# A nanobody against the helical face of a Pseudomonas LprI-domain protein

A tyrosine on one of the target's helices is the landmark of this site, with an arginine one turn before it and small residues just after. The target is a Pseudomonas protein annotated as containing a lysozyme inhibitor LprI N-terminal domain, and the sequence may cover only one domain. All structures and binding effects here are a prediction model's estimates, not measurements.

Target sequence: MRQWSGHARYLAEWAVHNNRVDYASVCTNHRRGSIDYRECRKAVKQHFKRICQQSRERYAQSADAEALAREQRYCSAANGFSPMG

Starting nanobody: QVQLVESGGGSVQAGGSLRLSCAASGTISGILAYGWFRQAPGKEREGVAALFTSDGATYYADSVKGRFTVSLDNAKNTVYLQMNSLKPEDTALYYCAALSLSGSTSGGSQPHEYWGQGTQVTVSA

Structure prediction before any mutation:
């Protein structure tokens, strides 16, 4: 389980399996259907976009294999994760 | 399983231009990114430019932004680095790199880095 403390006073959590984000797991530390759950998932989508960008820049600088793994994990999530679905 | 062959290096005066080529062959369908790197004598190797194959996104080192352009010709499987407004500090051995993931489909894939042998670029004042 991965964790991120968003600026909006919530803890966001998600699982990663086989270097892929489990989209259904995102923010399940909040009650499903709550405002906190929905806002958490929207914030996490934006966070995935930021990690994706940063990971690509890191790879471009150093060919870092860990940066590639992060790029694959979070760029796929940045494009594929739907916070409303 | 991926072979990379660079060409196009040479000597040029400051302000000049060169285009480097990197021809990729072999099992290239799995390549996720191409990169250009350079190393000057006595310095660490540094990234110059990168191109991600999924969406064509490009990234550049600050020292080359606006002067260098990376591109991919999918029909020829060739990556280019167009270098304009060259400066003496651009003098280096330039390497093409390709990064793929191969192995298990369950996310245990190992990154494979493929490197060319490099092509020398020399920029005289």
């Amino acid at each position: 389980m991965r964790q991120w403390s968003g600026h909006a006073r919530y803890l966001a959590e998600w699982a990663v399996h086989n270097n892929r984000v489990d989209y259904a797991s995102v923010c399940t530390n909040h009650r499903r259907g709550s405002i906190d759950y929905r806002e958490c998932r929207k914030a996490v989508k934006q966070h995935f976009k930021r990690i994706c960008q940063q990971s690509r820049e890191r790879y471009a600088q150093s060919a870092d294999a860990e940066a590639l793994a992060r790029e694959q994990r979070y760029c796929s999530a940045a494009n594929g994760f739907s916070p409303m679905g | 399983q991926v072979q990379l062959v660079e060409s196009g290096g040479g000597s040029v005066q400051a302000g000049g231009s060169l285009r480097l080529s990197c021809a990729a062959s072999g099992t290239i369908s799995g390549i996720l990114a191409y990169g250009w790197f350079r190393q000057a004598p006595g310095k660490e190797r540094e990234g110059v430019a990168a191109l991600f194959t999924s969406d064509g996104a490009t990234y550049y080192a600050d020292s080359v932004k606006g002067r260098f352009t990376v591109s991919l010709d999918n029909a020829k499987n060739t990556v280019y680095l167009q270098m304009n407004s060259l400066k003496p500090e651009d003098t280096a051995l330039y390497y093409c790199a390709a990064l793929s993931l191969s192995g298990s489909t369950s996310g245990g894939s190992q990154p494979h880095e493929y490197w060319g042998q490099g092509t020398q670029v020399t920029v005289s004042a």

Numbering is sequential along each chain, not by an antibody scheme. The landmark is target Tyr59, which all three CDRs contact. The binder has its own Tyr59, lying against target Arg56 and Glu57. Every design mutates the binder and is compared with the parent, the best design so far.

## The CDR2 aromatic and the CDR3 loop

The p.Phe52Glu mutation replaces a CDR2 ring that packs against target Arg56, Tyr59 and Glu71. It is predicted to weaken binding. The model cannot place this variant with confidence, perhaps because glutamate lacks the flat surface that spans those side chains and brings a like charge toward Glu71.

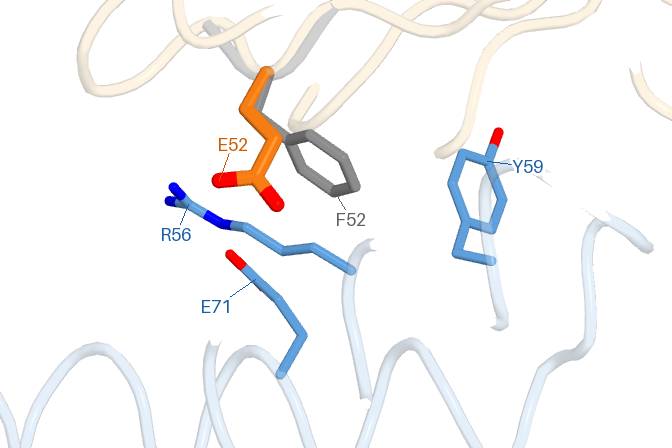
In p.Phe52Glu, laid onto the parent's pose, the old side chain is gray, the new one orange, and target Arg56, Tyr59 and Glu71 blue. Only one of the repeated predictions is pictured each time, with dashes for its possible hydrogen bonds; only those that persist from model to model count as bonds in the text.

In CDR3, p.Ser106Glu changes a serine with no consistent target contact. The predicted effect is neutral. Glutamate finds no partner either, so its charge probably faces solvent.

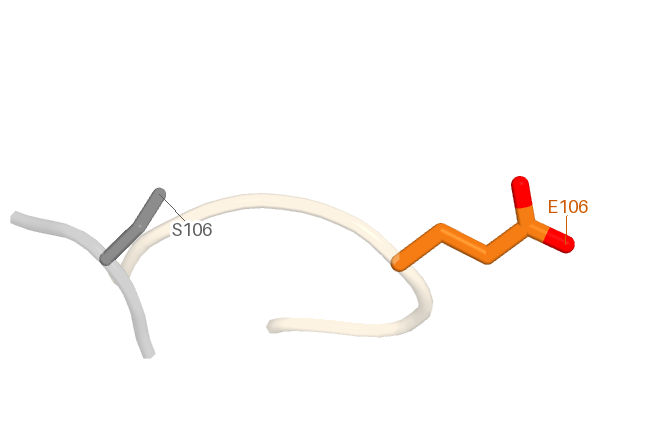
The p.Ser106Glu site, with the old binder laid onto the new pose and no target residue near enough to draw.

Binder Glu113 only grazes target Ala63 and Ala65, and p.Glu113Trp puts a large aromatic there. This is predicted to impair binding. No reliable pose emerges, which suggests too little room for an indole beside this target loop.

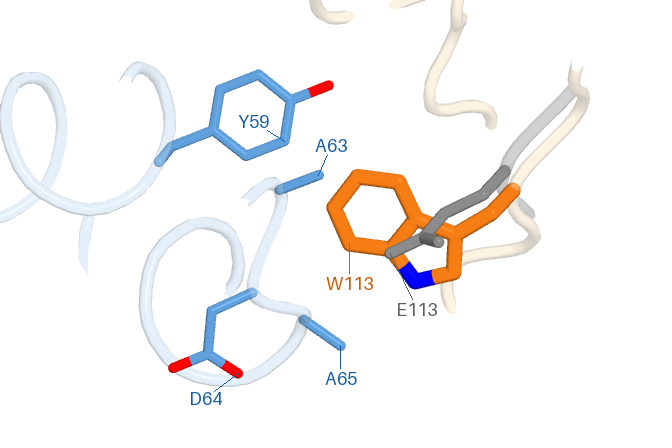
The p.Glu113Trp site with target Tyr59, Ala63, Asp64 and Ala65.

With p.Gly107His, a CDR3 glycine that brushes target Asn18 and Asn19 gains a side chain. Predicted binding is essentially unchanged. Histidine makes no lasting contact, so the original touch probably contributes little.

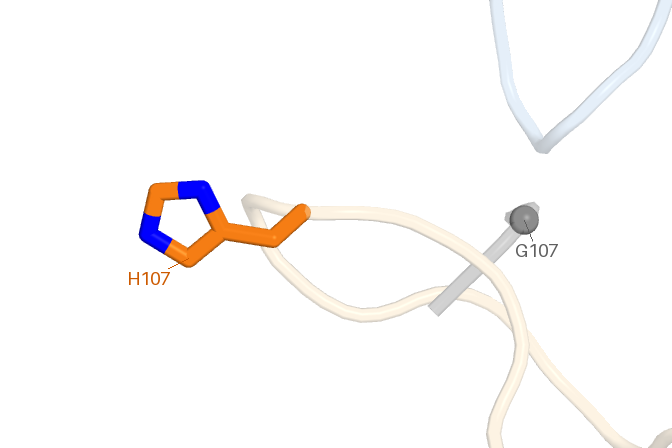
The p.Gly107His site, with the old binder laid onto the new pose and no target residue in drawing range.

## CDR1 and the Gln72 edge

The p.Ile28Val mutation shortens a CDR1 side chain that has no stable contact with the target. Its predicted effect is negligible. Valine also stays clear of the interface, and the starting design remains the parent.

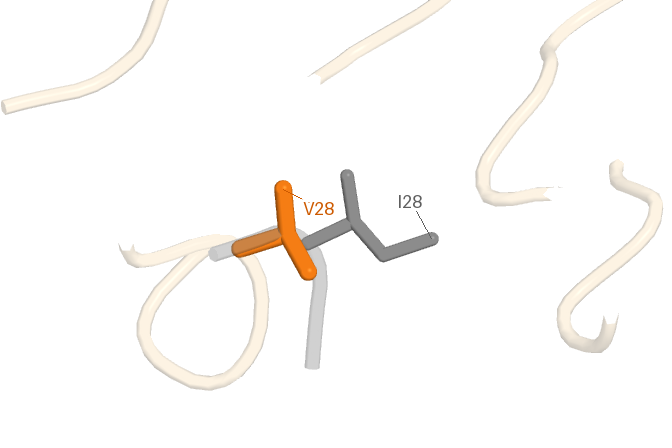
The p.Ile28Val site, with no target residue close enough to show.

Binder Leu101 rests on target Gln72, and p.Leu101Ile moves its branch point. This is predicted to leave binding about the same. Isoleucine rests on Gln72 too, so either aliphatic shape seems to serve.

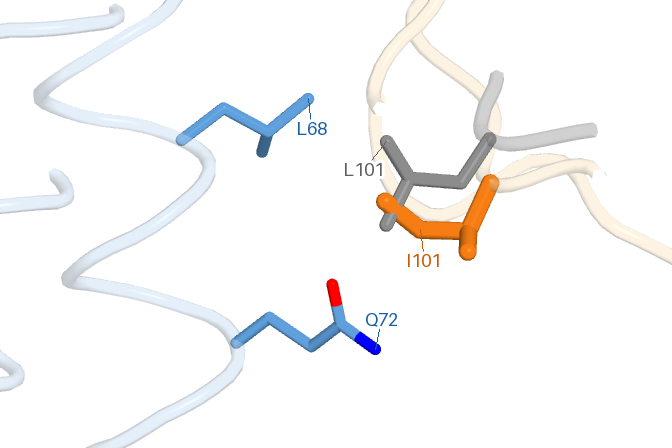
The p.Leu101Ile site with target Leu68 and Gln72.

## Polar contacts around Arg56 and Ala63

In CDR2, p.Asp55Ser removes the carboxylate that forms a salt bridge with target Arg56. The predicted effect is negative. The pose becomes uncertain, plausibly because a short, neutral hydroxyl cannot hold the arginine as aspartate does.

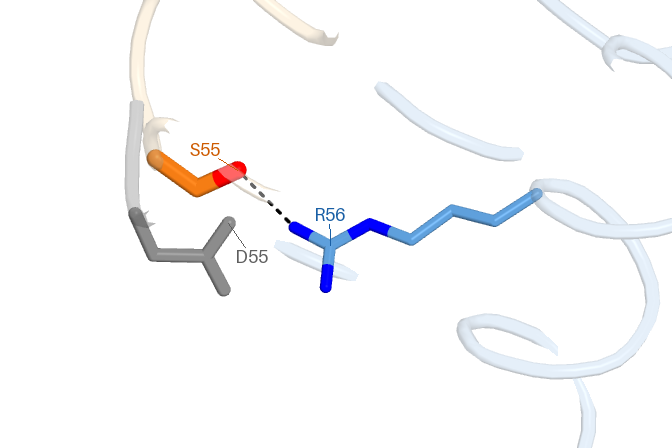
The p.Asp55Ser site with target Arg56.

The p.Glu113Asn mutation shortens and neutralizes the CDR3 glutamate that skims target Ala63 and Ala65. It is predicted to strengthen binding, and this design becomes the parent. Asn113 hydrogen-bonds to target Tyr59 and to the backbone of Ala63. A compact amide can both donate and accept hydrogen bonds, and it apparently fits where the longer glutamate and bulky tryptophan do less well.

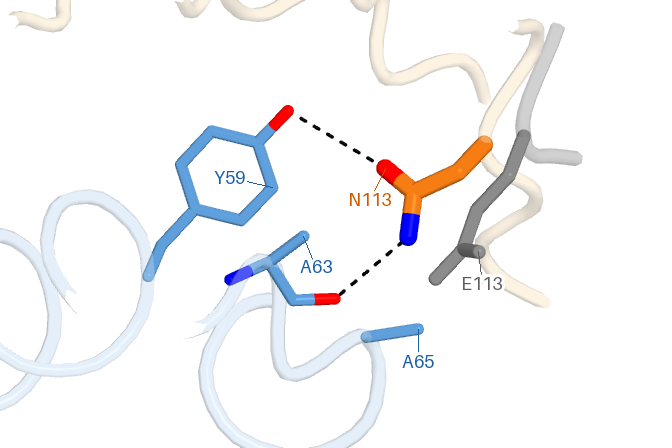
The p.Glu113Asn site with target Tyr59, Ala63 and Ala65.

On this parent, p.Ser100Arg adds a long, positive side chain at a CDR3 position without regular target contact. Predicted binding hardly moves. Arginine picks up no steady partner and presumably points away from the target.

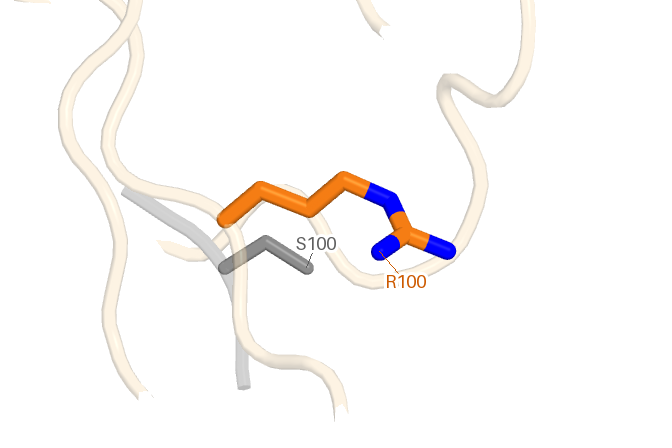
The p.Ser100Arg site, with no target residue near enough to appear.

Binder Ser54 hydrogen-bonds to target Arg56, and p.Ser54His exchanges its hydroxyl for an imidazole. The mutation is predicted to weaken binding. Histidine only grazes Arg56 and Glu71, and binder Pro111 loses its packing on target Leu68. The ring is probably too large to reproduce serine's close hydrogen bond.

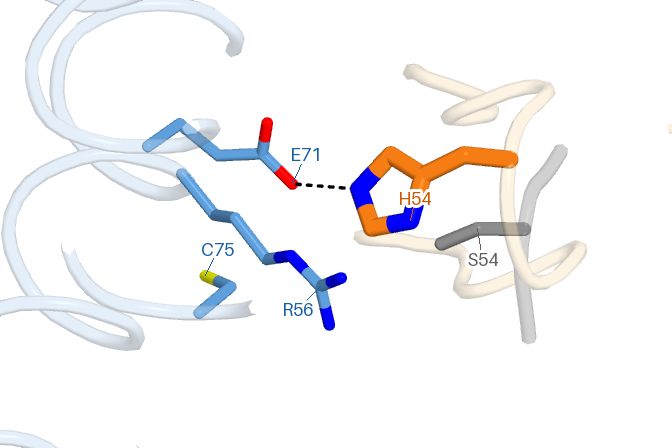
The p.Ser54His site with target Arg56, Glu71 and Cys75.

## The Leu68 rim and the Ala60 surface

In the parent, CDR1 Leu32 lies against target Leu68 and Gln72, and p.Leu32Lys introduces a charge there. The predicted effect is roughly neutral. Lysine keeps only the Gln72 contact, likely through its aliphatic stem, so packing on Leu68 from here seems dispensable.

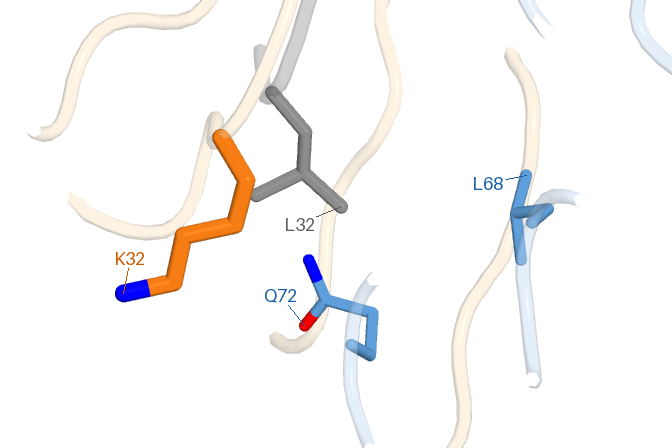
The p.Leu32Lys site with target Leu68 and Gln72.

The p.Ala50Phe mutation enlarges a CDR2 residue that sits against target Ala60. It is predicted to impair binding severely. The model finds no convincing pose. Two facing alanines imply a close approach of the backbones, which a phenyl ring would probably force apart.

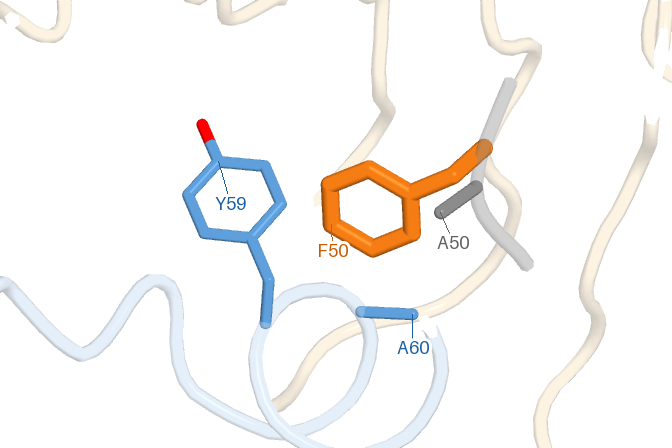
The p.Ala50Phe site with target Tyr59 and Ala60.

## The Arg56 salt bridge

With p.Asp55Trp, an indole replaces the binder aspartate paired with target Arg56. The predicted effect is strongly negative. Tryptophan packs on target Asn79 instead, and binder Ser54 loses its hydrogen bond to Arg56. The new packing appears to be poor compensation for releasing the arginine.

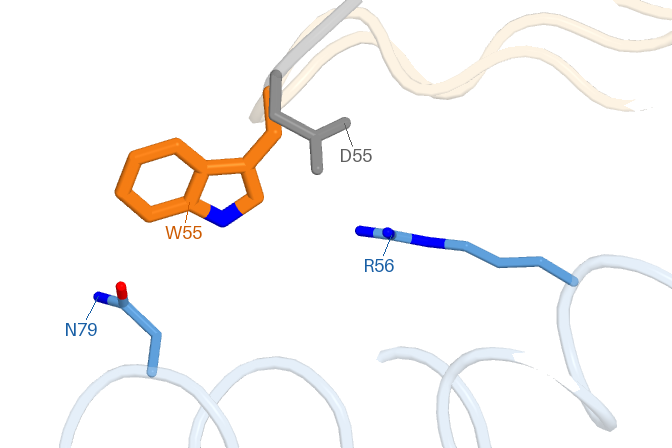
The p.Asp55Trp site with target Arg56 and Asn79.

The p.Asp55Glu mutation lengthens that same partner of target Arg56 by a methylene while keeping its charge. It is predicted to weaken binding greatly. Yet the salt bridge persists, Glu55 hydrogen-bonds to target Asn79, and binder Tyr59 gains packing on target Ala60. These contacts do not explain the loss. Taken with serine and tryptophan, the result suggests that aspartate's short reach matters along with its charge.

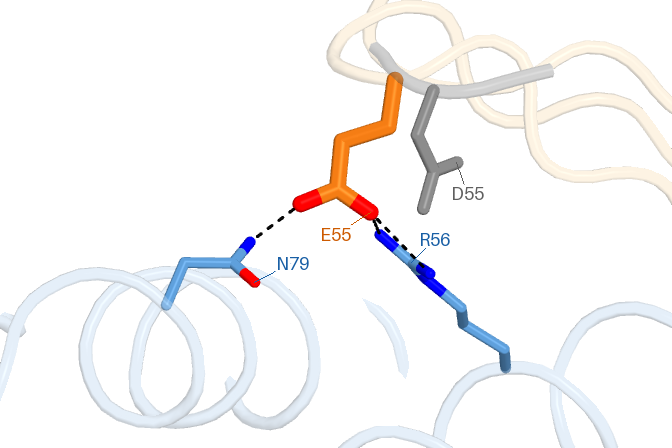
The p.Asp55Glu site with target Arg56 and Asn79.

## Around target Tyr59

CDR1 Gly35 makes only glancing contact with target Tyr59, and p.Gly35Tyr gives it a phenol side chain. This is predicted to impair binding sharply. No dependable pose results, likely because the ring competes for space with the target's tyrosine.

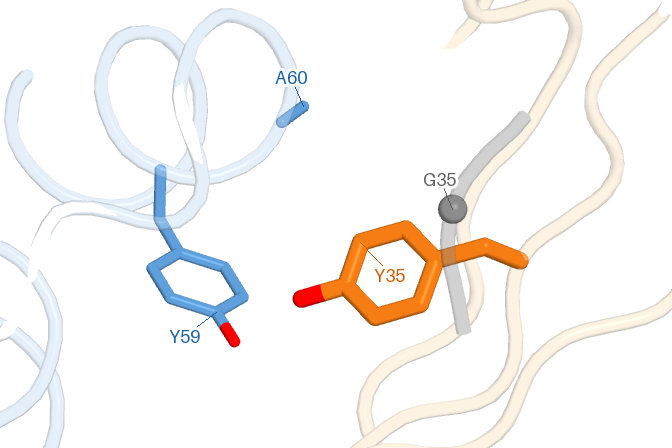
The p.Gly35Tyr site with target Tyr59 and Ala60.

In p.Phe52Gln, a neutral amide replaces the binder ring lying across target Arg56, Tyr59 and Glu71. The predicted effect is large and negative. As with glutamate, the model cannot settle on a pose. Since glutamine is uncharged, lost aromatic packing is a likelier shared cause than charge repulsion.

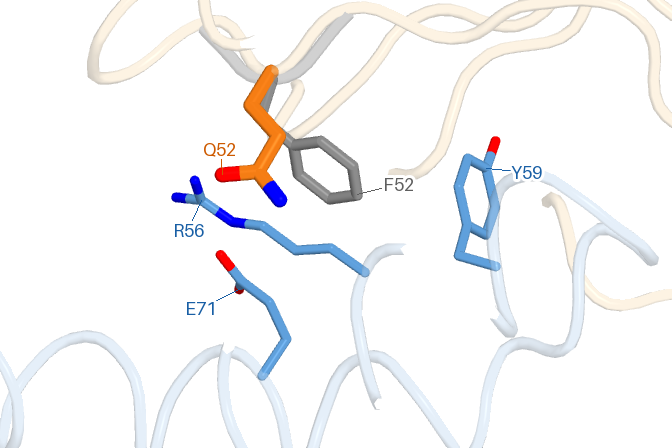
The p.Phe52Gln variant laid onto the parent's pose, with target Arg56, Tyr59 and Glu71.

CDR3 Leu99 packs on target Tyr59 and Leu68, and p.Leu99Gly removes its side chain. The mutation is predicted to improve binding greatly and is carried forward as the new parent. The Gly99 backbone hydrogen-bonds to target Tyr59. Binder Asn113 now also packs on that tyrosine and Leu101 reaches target Ala69, while Pro111 leaves Leu68. Leucine may have been acting as a spacer, and its removal seems to let CDR3 close around the tyrosine.

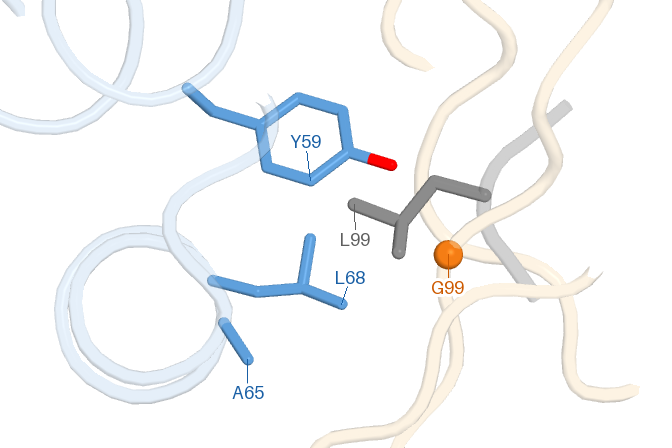
The p.Leu99Gly site with target Tyr59, Ala65 and Leu68.

On the Gly99 parent, p.Phe52Trp enlarges the ring that contacts target Arg56, Tyr59 and Glu71. It is predicted to weaken binding. Tryptophan keeps those partners and binder Phe37 gains packing on target Ala60, but binder Tyr59 loses its hydrogen bond to Gln53 and its packing on Gln53 and Arg56. The larger ring probably shifts the neighboring CDR2 contacts, so size seems to matter here as well as aromaticity.

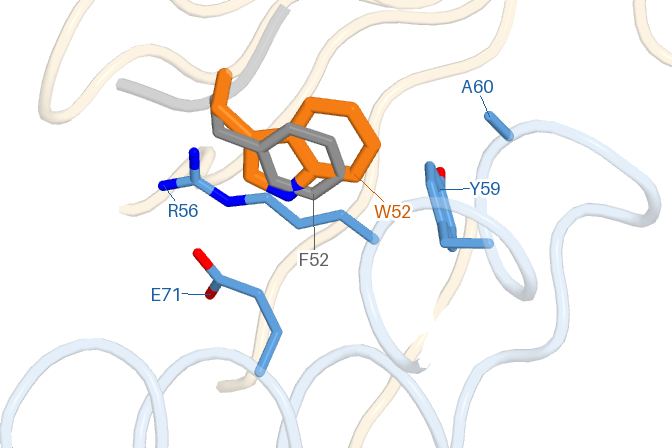
The p.Phe52Trp site with target Arg56, Tyr59, Ala60 and Glu71.

## The assembled interface

The best design carries p.Leu99Gly and p.Glu113Asn. It is predicted to bind far more strongly than the starting nanobody, and its interface is modelled with confidence.

Final nanobody: QVQLVESGGGSVQAGGSLRLSCAASGTISGILAYGWFRQAPGKEREGVAALFTSDGATYYADSVKGRFTVSLDNAKNTVYLQMNSLKPEDTALYYCAAGSLSGSTSGGSQPHNYWGQGTQVTVSA

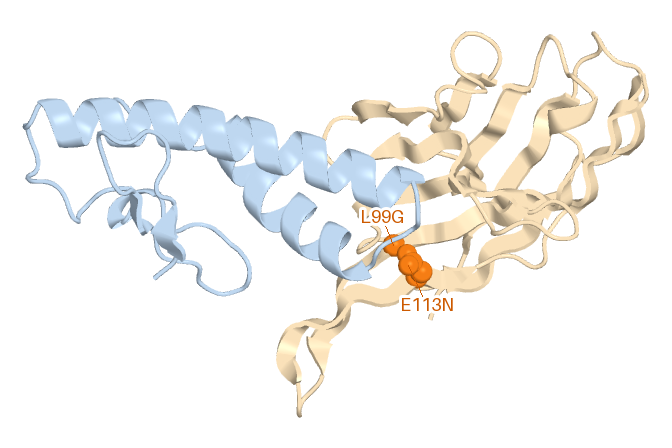
The whole final complex, with the target pale blue, the binder pale orange and the side chains that differ from the start as orange spheres.

## What the target wants

Around target Tyr59, the predictions favor room and well-placed hydrogen bonds: glycine at binder position 99, a compact amide at 113, and small residues at 35 and 50. At target Arg56, they favor binder Phe52 for packing, Ser54 for a hydrogen bond and Asp55 for a short salt bridge.

Binder Ala33 and Tyr59 add packing, the latter also hydrogen-bonding to target Gln53. Framework Phe37, Gly47 and Trp115 hold the target's Gln61 to Ala63 stretch, and Pro111 covers Ala65, though none of these is tested by mutation. Binder positions 32 and 101 tolerate the replacements tried at the Gln72 edge, and changes at 28, 100, 106 and 107 make little predicted difference.

The predictions argue against large aromatics at 35, 50, 55 and 113, histidine at 54, and polar or larger replacements for Phe52. They also disfavor either removing or lengthening the acid at 55, even when the new side chain appears to add contacts.